Mutating a nanobody against a clostridial YlxR family protein

The target was a YlxR family protein from Clostridia, possibly a single domain of it, with this sequence: MSTRRQKRQPLRTCIACREKREQRELLRVTASKDGDVALDSEQKLPGRGAYLCCRHECVAKARKRDLLRRALKCSIPEEIWKDIESAVADVSSLDGESTCSDVSGRDSVANAGSNRP

The binder was a nanobody that began as: EVQLLESGGGEVQPGGSLRLSCAASGFTDIYNINSWYRQAPGKQREWVSHINNDGRIFYAESVKGRFTISRDNAKNTLYLQMSSLRAEDTAVYYCARYHTTSDSFRRVWGQGTLVTVKP

The site had two parts: strands and loops from target Thr30 to Pro46, and a helical face carrying target Glu79, Lys82, Asp83, Ser86 and Asp90. Numbering runs sequentially along each chain and follows no antibody scheme. Nothing was measured, and every structure and outcome here was a computed prediction. Each mutant was compared with its parent sequence, the best design at that point.

The binder was first modified through Asn52→Tyr and Phe58→Ala, both in CDR2, and its predicted affinity fell sharply. Asn52 had hydrogen-bonded to target Asp83, while Phe58 had rested against target Lys82 and Ser86. The mutant could not be placed reliably. Crowding at one position and lost packing at the other were both plausible causes.

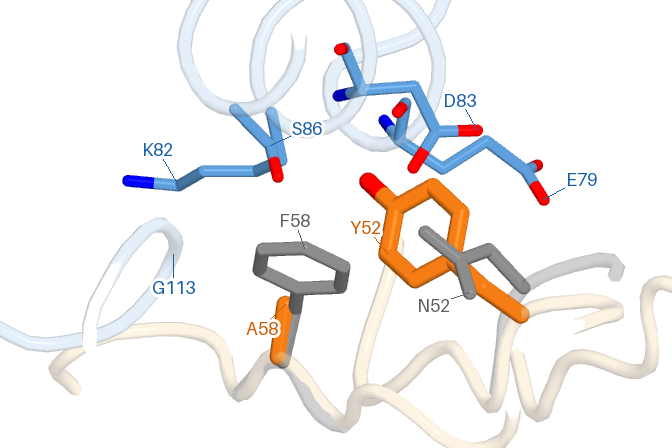
Asn52→Tyr and Phe58→Ala are laid onto the parent's pose near target Lys82, Asp83 and Ser86, with old side chains gray, new ones orange and target residues blue. In every panel, a dashed line is a polar contact in that particular model; only those that persist from model to model count as bonds in the text.

Had the binder taken on Ser35→Arg in CDR1 and Asp103→Pro in CDR3, the expected result would have been a large loss of binding. Ser35 had hydrogen-bonded to target Glu79, and Asp103 had only grazed target Pro46. No dependable complex emerged. Arginine complements glutamate in charge but may not have fitted in a serine's space, and proline may have distorted the loop.

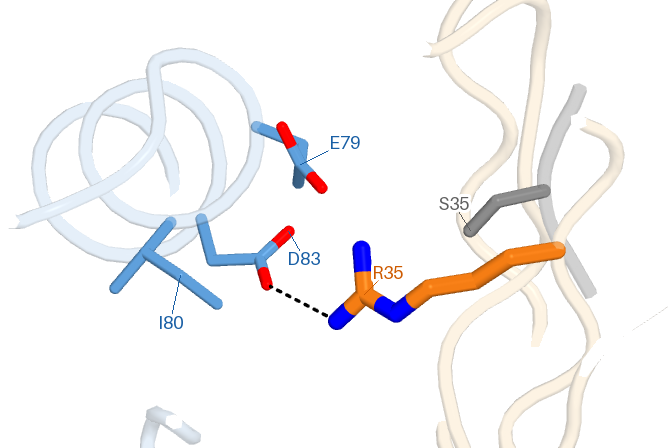
Ser35→Arg is shown with target Glu79, Ile80 and Asp83.

Against the parent sequence, Arg56→Gln and Phe58→Asn in CDR2 were predicted to leave binding about unchanged. Arg56 had formed a salt bridge with target Asp90 and a hydrogen bond to Ser86, whereas glutamine hydrogen-bonded to Asp90 and lay against Ser86. Asn58 still met target Lys82 and added hydrogen bonds to Asp83 and Ser86. New polar contacts perhaps offset those surrendered, and the parent was kept.

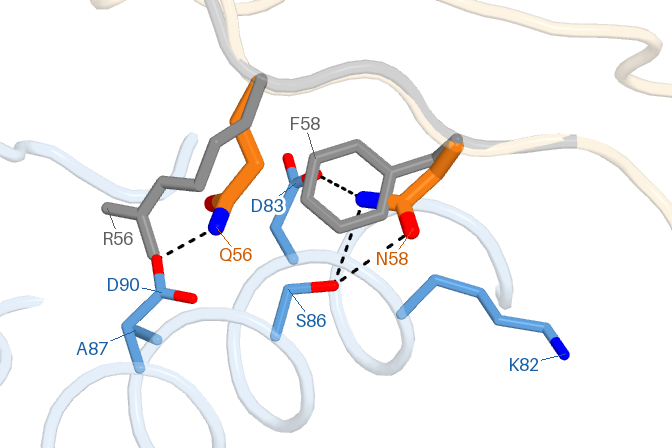
Arg56→Gln and Phe58→Asn are shown near target Lys82, Asp83, Ser86 and Asp90, with the old binder laid onto the new pose.

Tyr31→Met in CDR1 and Arg107→Tyr in CDR3 strongly disfavored modelled binding. Tyr31 had only brushed target Glu42, but Arg107 had made a salt bridge with target Glu79 and a backbone hydrogen bond to Asp36. The mutant's position was uncertain, though removing a positive charge beside acidic residues was a likely cost.

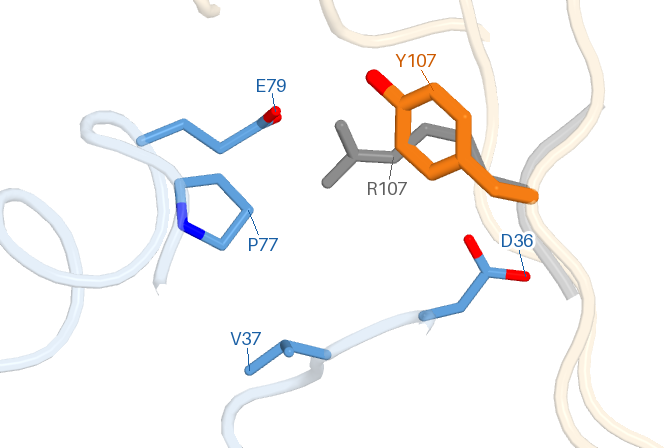
Arg107→Tyr is laid onto the parent's pose near target Asp36, Val37 and Glu79.

With Arg56→Asn in CDR2 and His99→Asp in CDR3, predicted affinity dropped steeply. Arg56 had reached target Ser86 and Asp90, while His99 had no stable partner on the target. No trustworthy arrangement was found. Both mutations made the binder more negative, which may have suited this acidic site poorly.

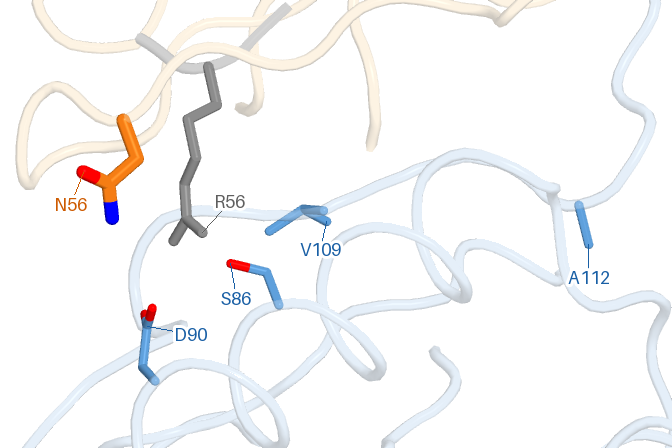
Arg56→Asn is shown with target Ser86 and Asp90.

When the binder took on Asp54→Asn in CDR2 and Asp103→Glu in CDR3, the result was a predicted improvement in binding. Asp54 had lacked a steady contact, whereas Asn54 made a backbone hydrogen bond to target Ser108. Glu103 grazed target Pro46 as before, and binder Phe105 gained contact with target Val37. The new bond or the removed charge may have helped, although neither mutation was tested alone. Both were carried forward into a new parent sequence.

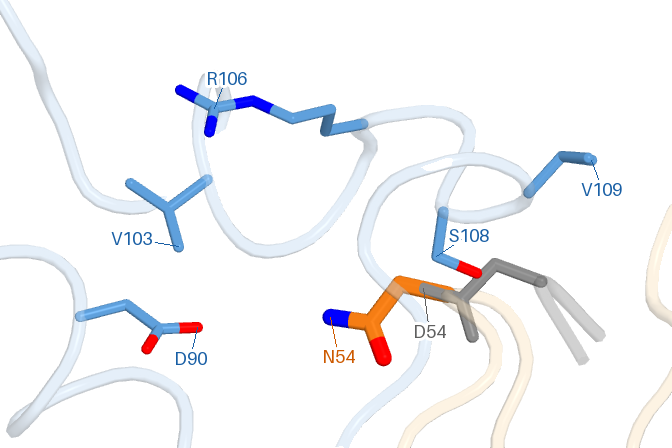
Asp54→Asn is shown with target Asp90, Arg106 and Ser108.

Against this parent, Tyr31→Phe and Asn52→Ile were predicted to make a far poorer binder. Tyr31 had by now formed hydrogen bonds to target Asp40 and the Glu42 backbone. Phenylalanine, lacking the hydroxyl, simply leaned on target Ala38 and Leu45. Ile52 could not keep the hydrogen bond to target Asp83, and binder Ser35 lost its bond to target Glu79, so polar contacts suffered in both parts of the site.

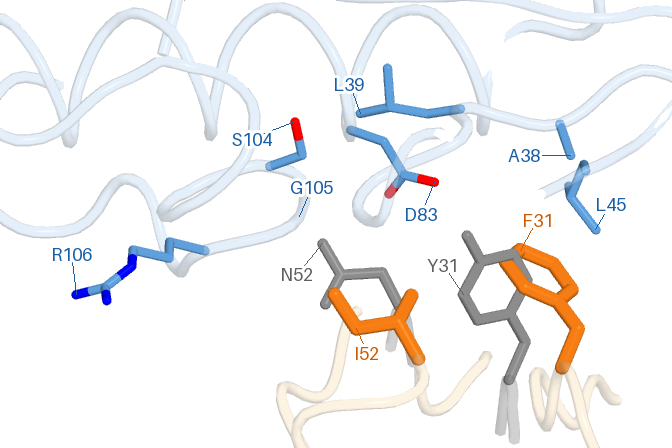
Tyr31→Phe and Asn52→Ile are shown with target Ala38, Leu45 and Asp83.

Tyr98→Glu and Phe105→Val within CDR3 heavily disfavored computed binding. Tyr98 had covered target Val37 and Ala38 and hydrogen-bonded to the Val37 backbone. Phe105 had spread across a patch including target Thr30, Ala31, Ala38 and Pro46. The mutant had no reliable placement, suggesting that an acid and a small branched side chain could not together replace these rings.

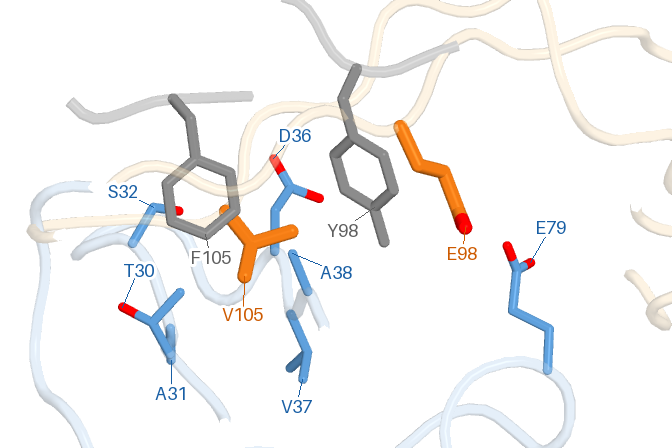
Tyr98→Glu and Phe105→Val are laid onto the parent's pose near target Thr30, Ala31, Val37 and Ala38.

The binder was next altered through Tyr31→Lys and Phe105→Leu, and its predicted affinity fell a long way. Tyr31 had engaged target Asp40, Glu42 and Leu45, and Phe105 the neighbouring strands. Again the complex was uncertain. Flexible lysine and smaller leucine may have lacked the flat surfaces that suited this region.

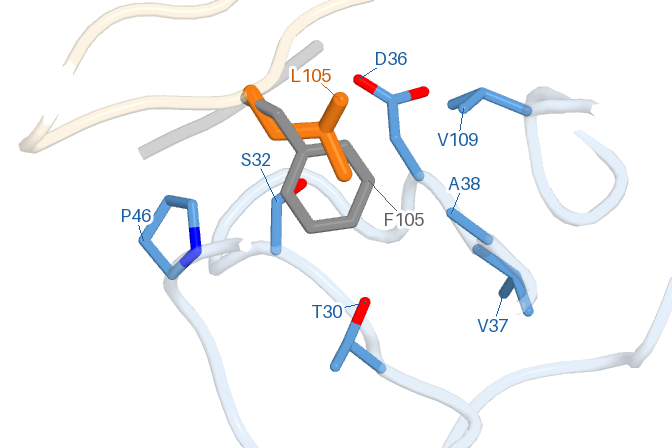
Phe105→Leu is shown with target Thr30, Ser32, Ala38 and Pro46.

Had the binder adopted Tyr31→Phe and Arg56→Asn, little change in binding would have been expected. Phe31 kept contact with target Leu45 but lost the hydrogen bonds to Asp40 and Glu42, and Asn56 scarcely reached target Ser86 and Asp90. The contacts did not explain why these losses cost so little. The result did point to Asn52→Ile as the likelier problem in the earlier Phe31 mutant. The parent stayed.

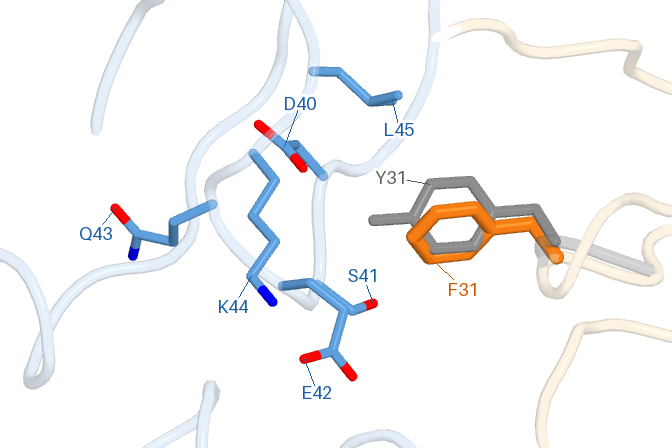
Tyr31→Phe is shown with target Asp40, Glu42 and Leu45.

Relative to the parent sequence, Ile30→Asp in CDR1 and Ser104→Phe in CDR3 were predicted to give a poorer binder. Both positions touched the target only lightly before and after, near its Lys44 and Pro46 respectively. However, binder Tyr31 lost its hydrogen bonds to target Asp40 and Glu42, perhaps because that acidic loop repelled the new aspartate.

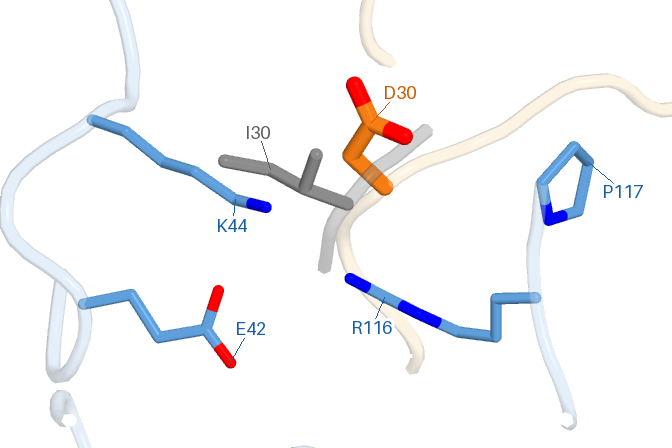
Ile30→Asp is shown with target Glu42 and Lys44.

Arg56→Asn in CDR2 and Ser102→Pro in CDR3 favored predicted binding. Asn56 gave up the salt bridge to target Asp90, while Pro102 brushed target Pro46 where serine had made no lasting contact. Binder Tyr31 gained packing against target Asp40 and a hydrogen bond to the Ser41 backbone, and binder Phe105 exchanged target Val37 for Leu45. Proline may have steadied CDR3 in a useful shape. Tolerance of Asn56 also cast suspicion on its earlier partner, His99→Asp. This mutant became the parent sequence.

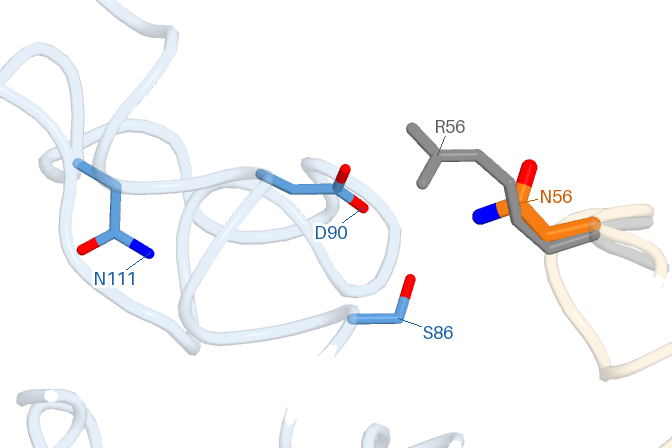
Arg56→Asn is shown with target Ser86, Asp90 and Asn111.

Through Ile57→Thr in CDR2 and Ser104→Asp in CDR3, the binder's modelled affinity fell greatly. Position 57 had no steady target contact in either form. Ser104 had skimmed target Pro46, whereas aspartate met target Ser32 and hydrogen-bonded to the Lys33 backbone. Meanwhile binder Tyr31 lost its bonds to target Asp40 and Ser41, although this trade did not clearly account for so large a fall.

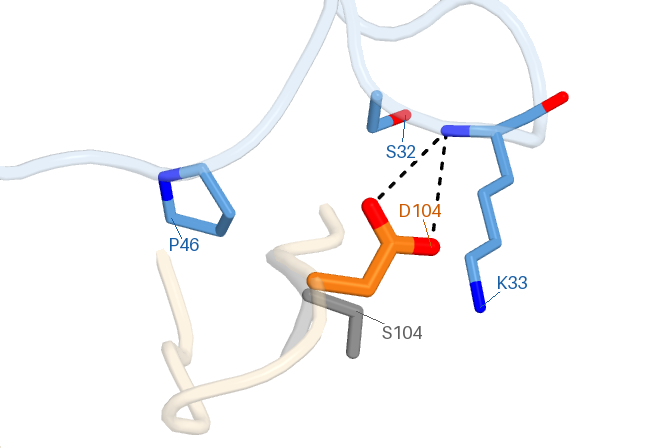
Ser104→Asp is shown with target Ser32, Lys33 and Pro46.

Taking on Tyr31→Phe and Ser104→Asp brought a predicted loss of binding. Asp104 again bonded to the backbone of target Lys33, but Phe31 kept only target Leu45, abandoning the tyrosine's network with Asp40, Ser41 and Glu42. The added bond apparently did not make up the difference.

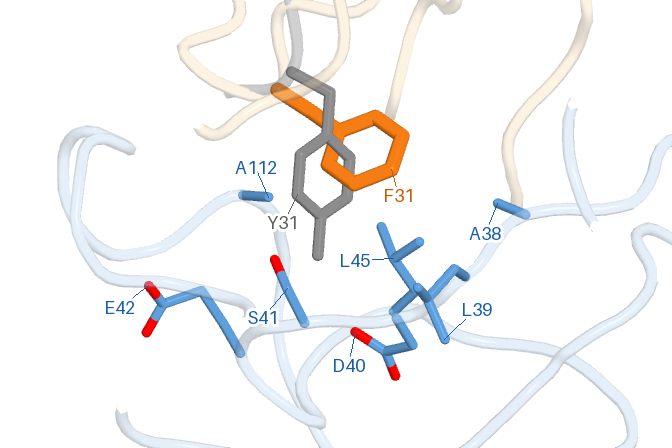
Tyr31→Phe is shown with target Asp40, Ser41, Glu42 and Leu45.

Against the parent sequence, Thr100→Val and Ser104→Asp in CDR3 were predicted to leave affinity much the same. Valine, similar in shape to threonine, still lay against target Leu45, and Asp104 bonded to the target's Lys33 backbone. The binder shifted, and its Tyr31 traded target Asp40 and Ser41 for Ala38 and Leu39. Asp104 was therefore tolerable in some company, but the parent was retained.

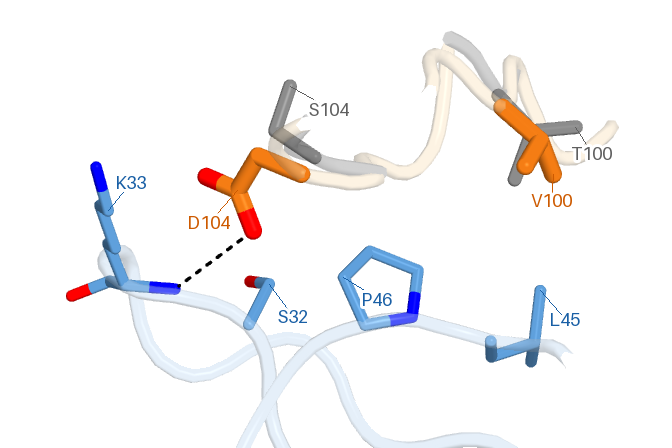
Thr100→Val and Ser104→Asp are shown with target Ser32, Lys33, Leu45 and Pro46.

Ile30→Tyr and Thr100→Val had a roughly neutral influence on computed binding. Tyr30 lost the isoleucine's contact with target Lys44, while Val100 preserved that with target Leu45. Binder Tyr31 again bonded to the backbone of target Leu39, possibly compensating for its lost bonds to Asp40 and Ser41. Neither mutation was kept.

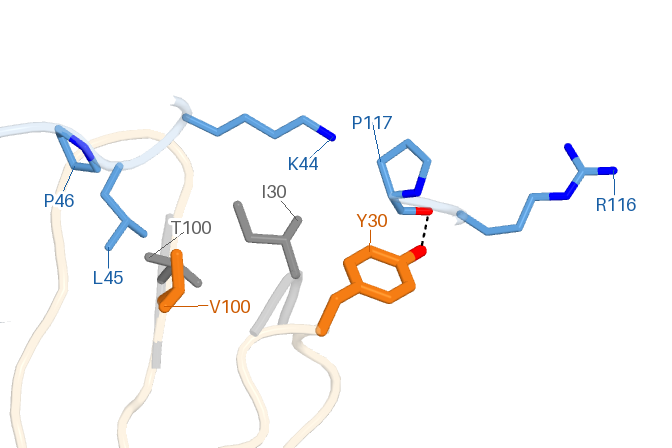
Ile30→Tyr and Thr100→Val are shown with target Lys44, Leu45 and Pro46.

The best design overall carried Asp54→Asn, Arg56→Asn, Ser102→Pro and Asp103→Glu. It was predicted to bind far better than the start, with a confidently modelled interface. Its sequence was: EVQLLESGGGEVQPGGSLRLSCAASGFTDIYNINSWYRQAPGKQREWVSHINNNGNIFYAESVKGRFTISRDNAKNTLYLQMSSLRAEDTAVYYCARYHTTPESFRRVWGQGTLVTVKP

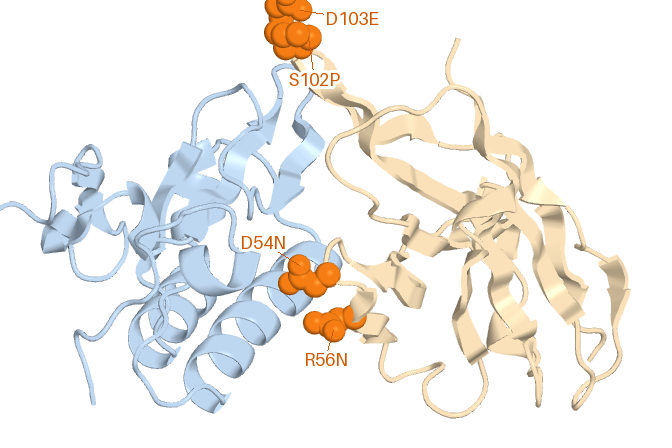
The whole final complex is shown with the target pale blue, the binder pale orange and side chains that differ from the start as orange spheres.

On the target's strands and loops, the predictions favored aromatic binder residues: Tyr98 against target Val37 and Ala38, Phe105 across the adjoining patch, and Tyr31 at the acidic loop, although its hydroxyl was sometimes dispensable. On the helix they favored polar partners, with binder Ser35, Tyr37 and Arg107 meeting target Glu79 and binder His50 meeting target Asp83. Binder Trp47 and Phe58 supplied packing around target Lys82.

Within the binder, position 56 did not need its salt bridge, position 58 accepted asparagine alongside Gln56, and position 100 accepted threonine or valine. The predicted gains came at the interface's edge, from paired mutations that put neutral amides at 54 and 56, proline at 102 and glutamate at 103. Because mutations always came in pairs, the warnings remained inferences: the predictions argued against bulky replacements at 35 or 52, new acids at 30, 98 or 99, and giving up Arg107 or the aromatic rings of Tyr98 and Phe105.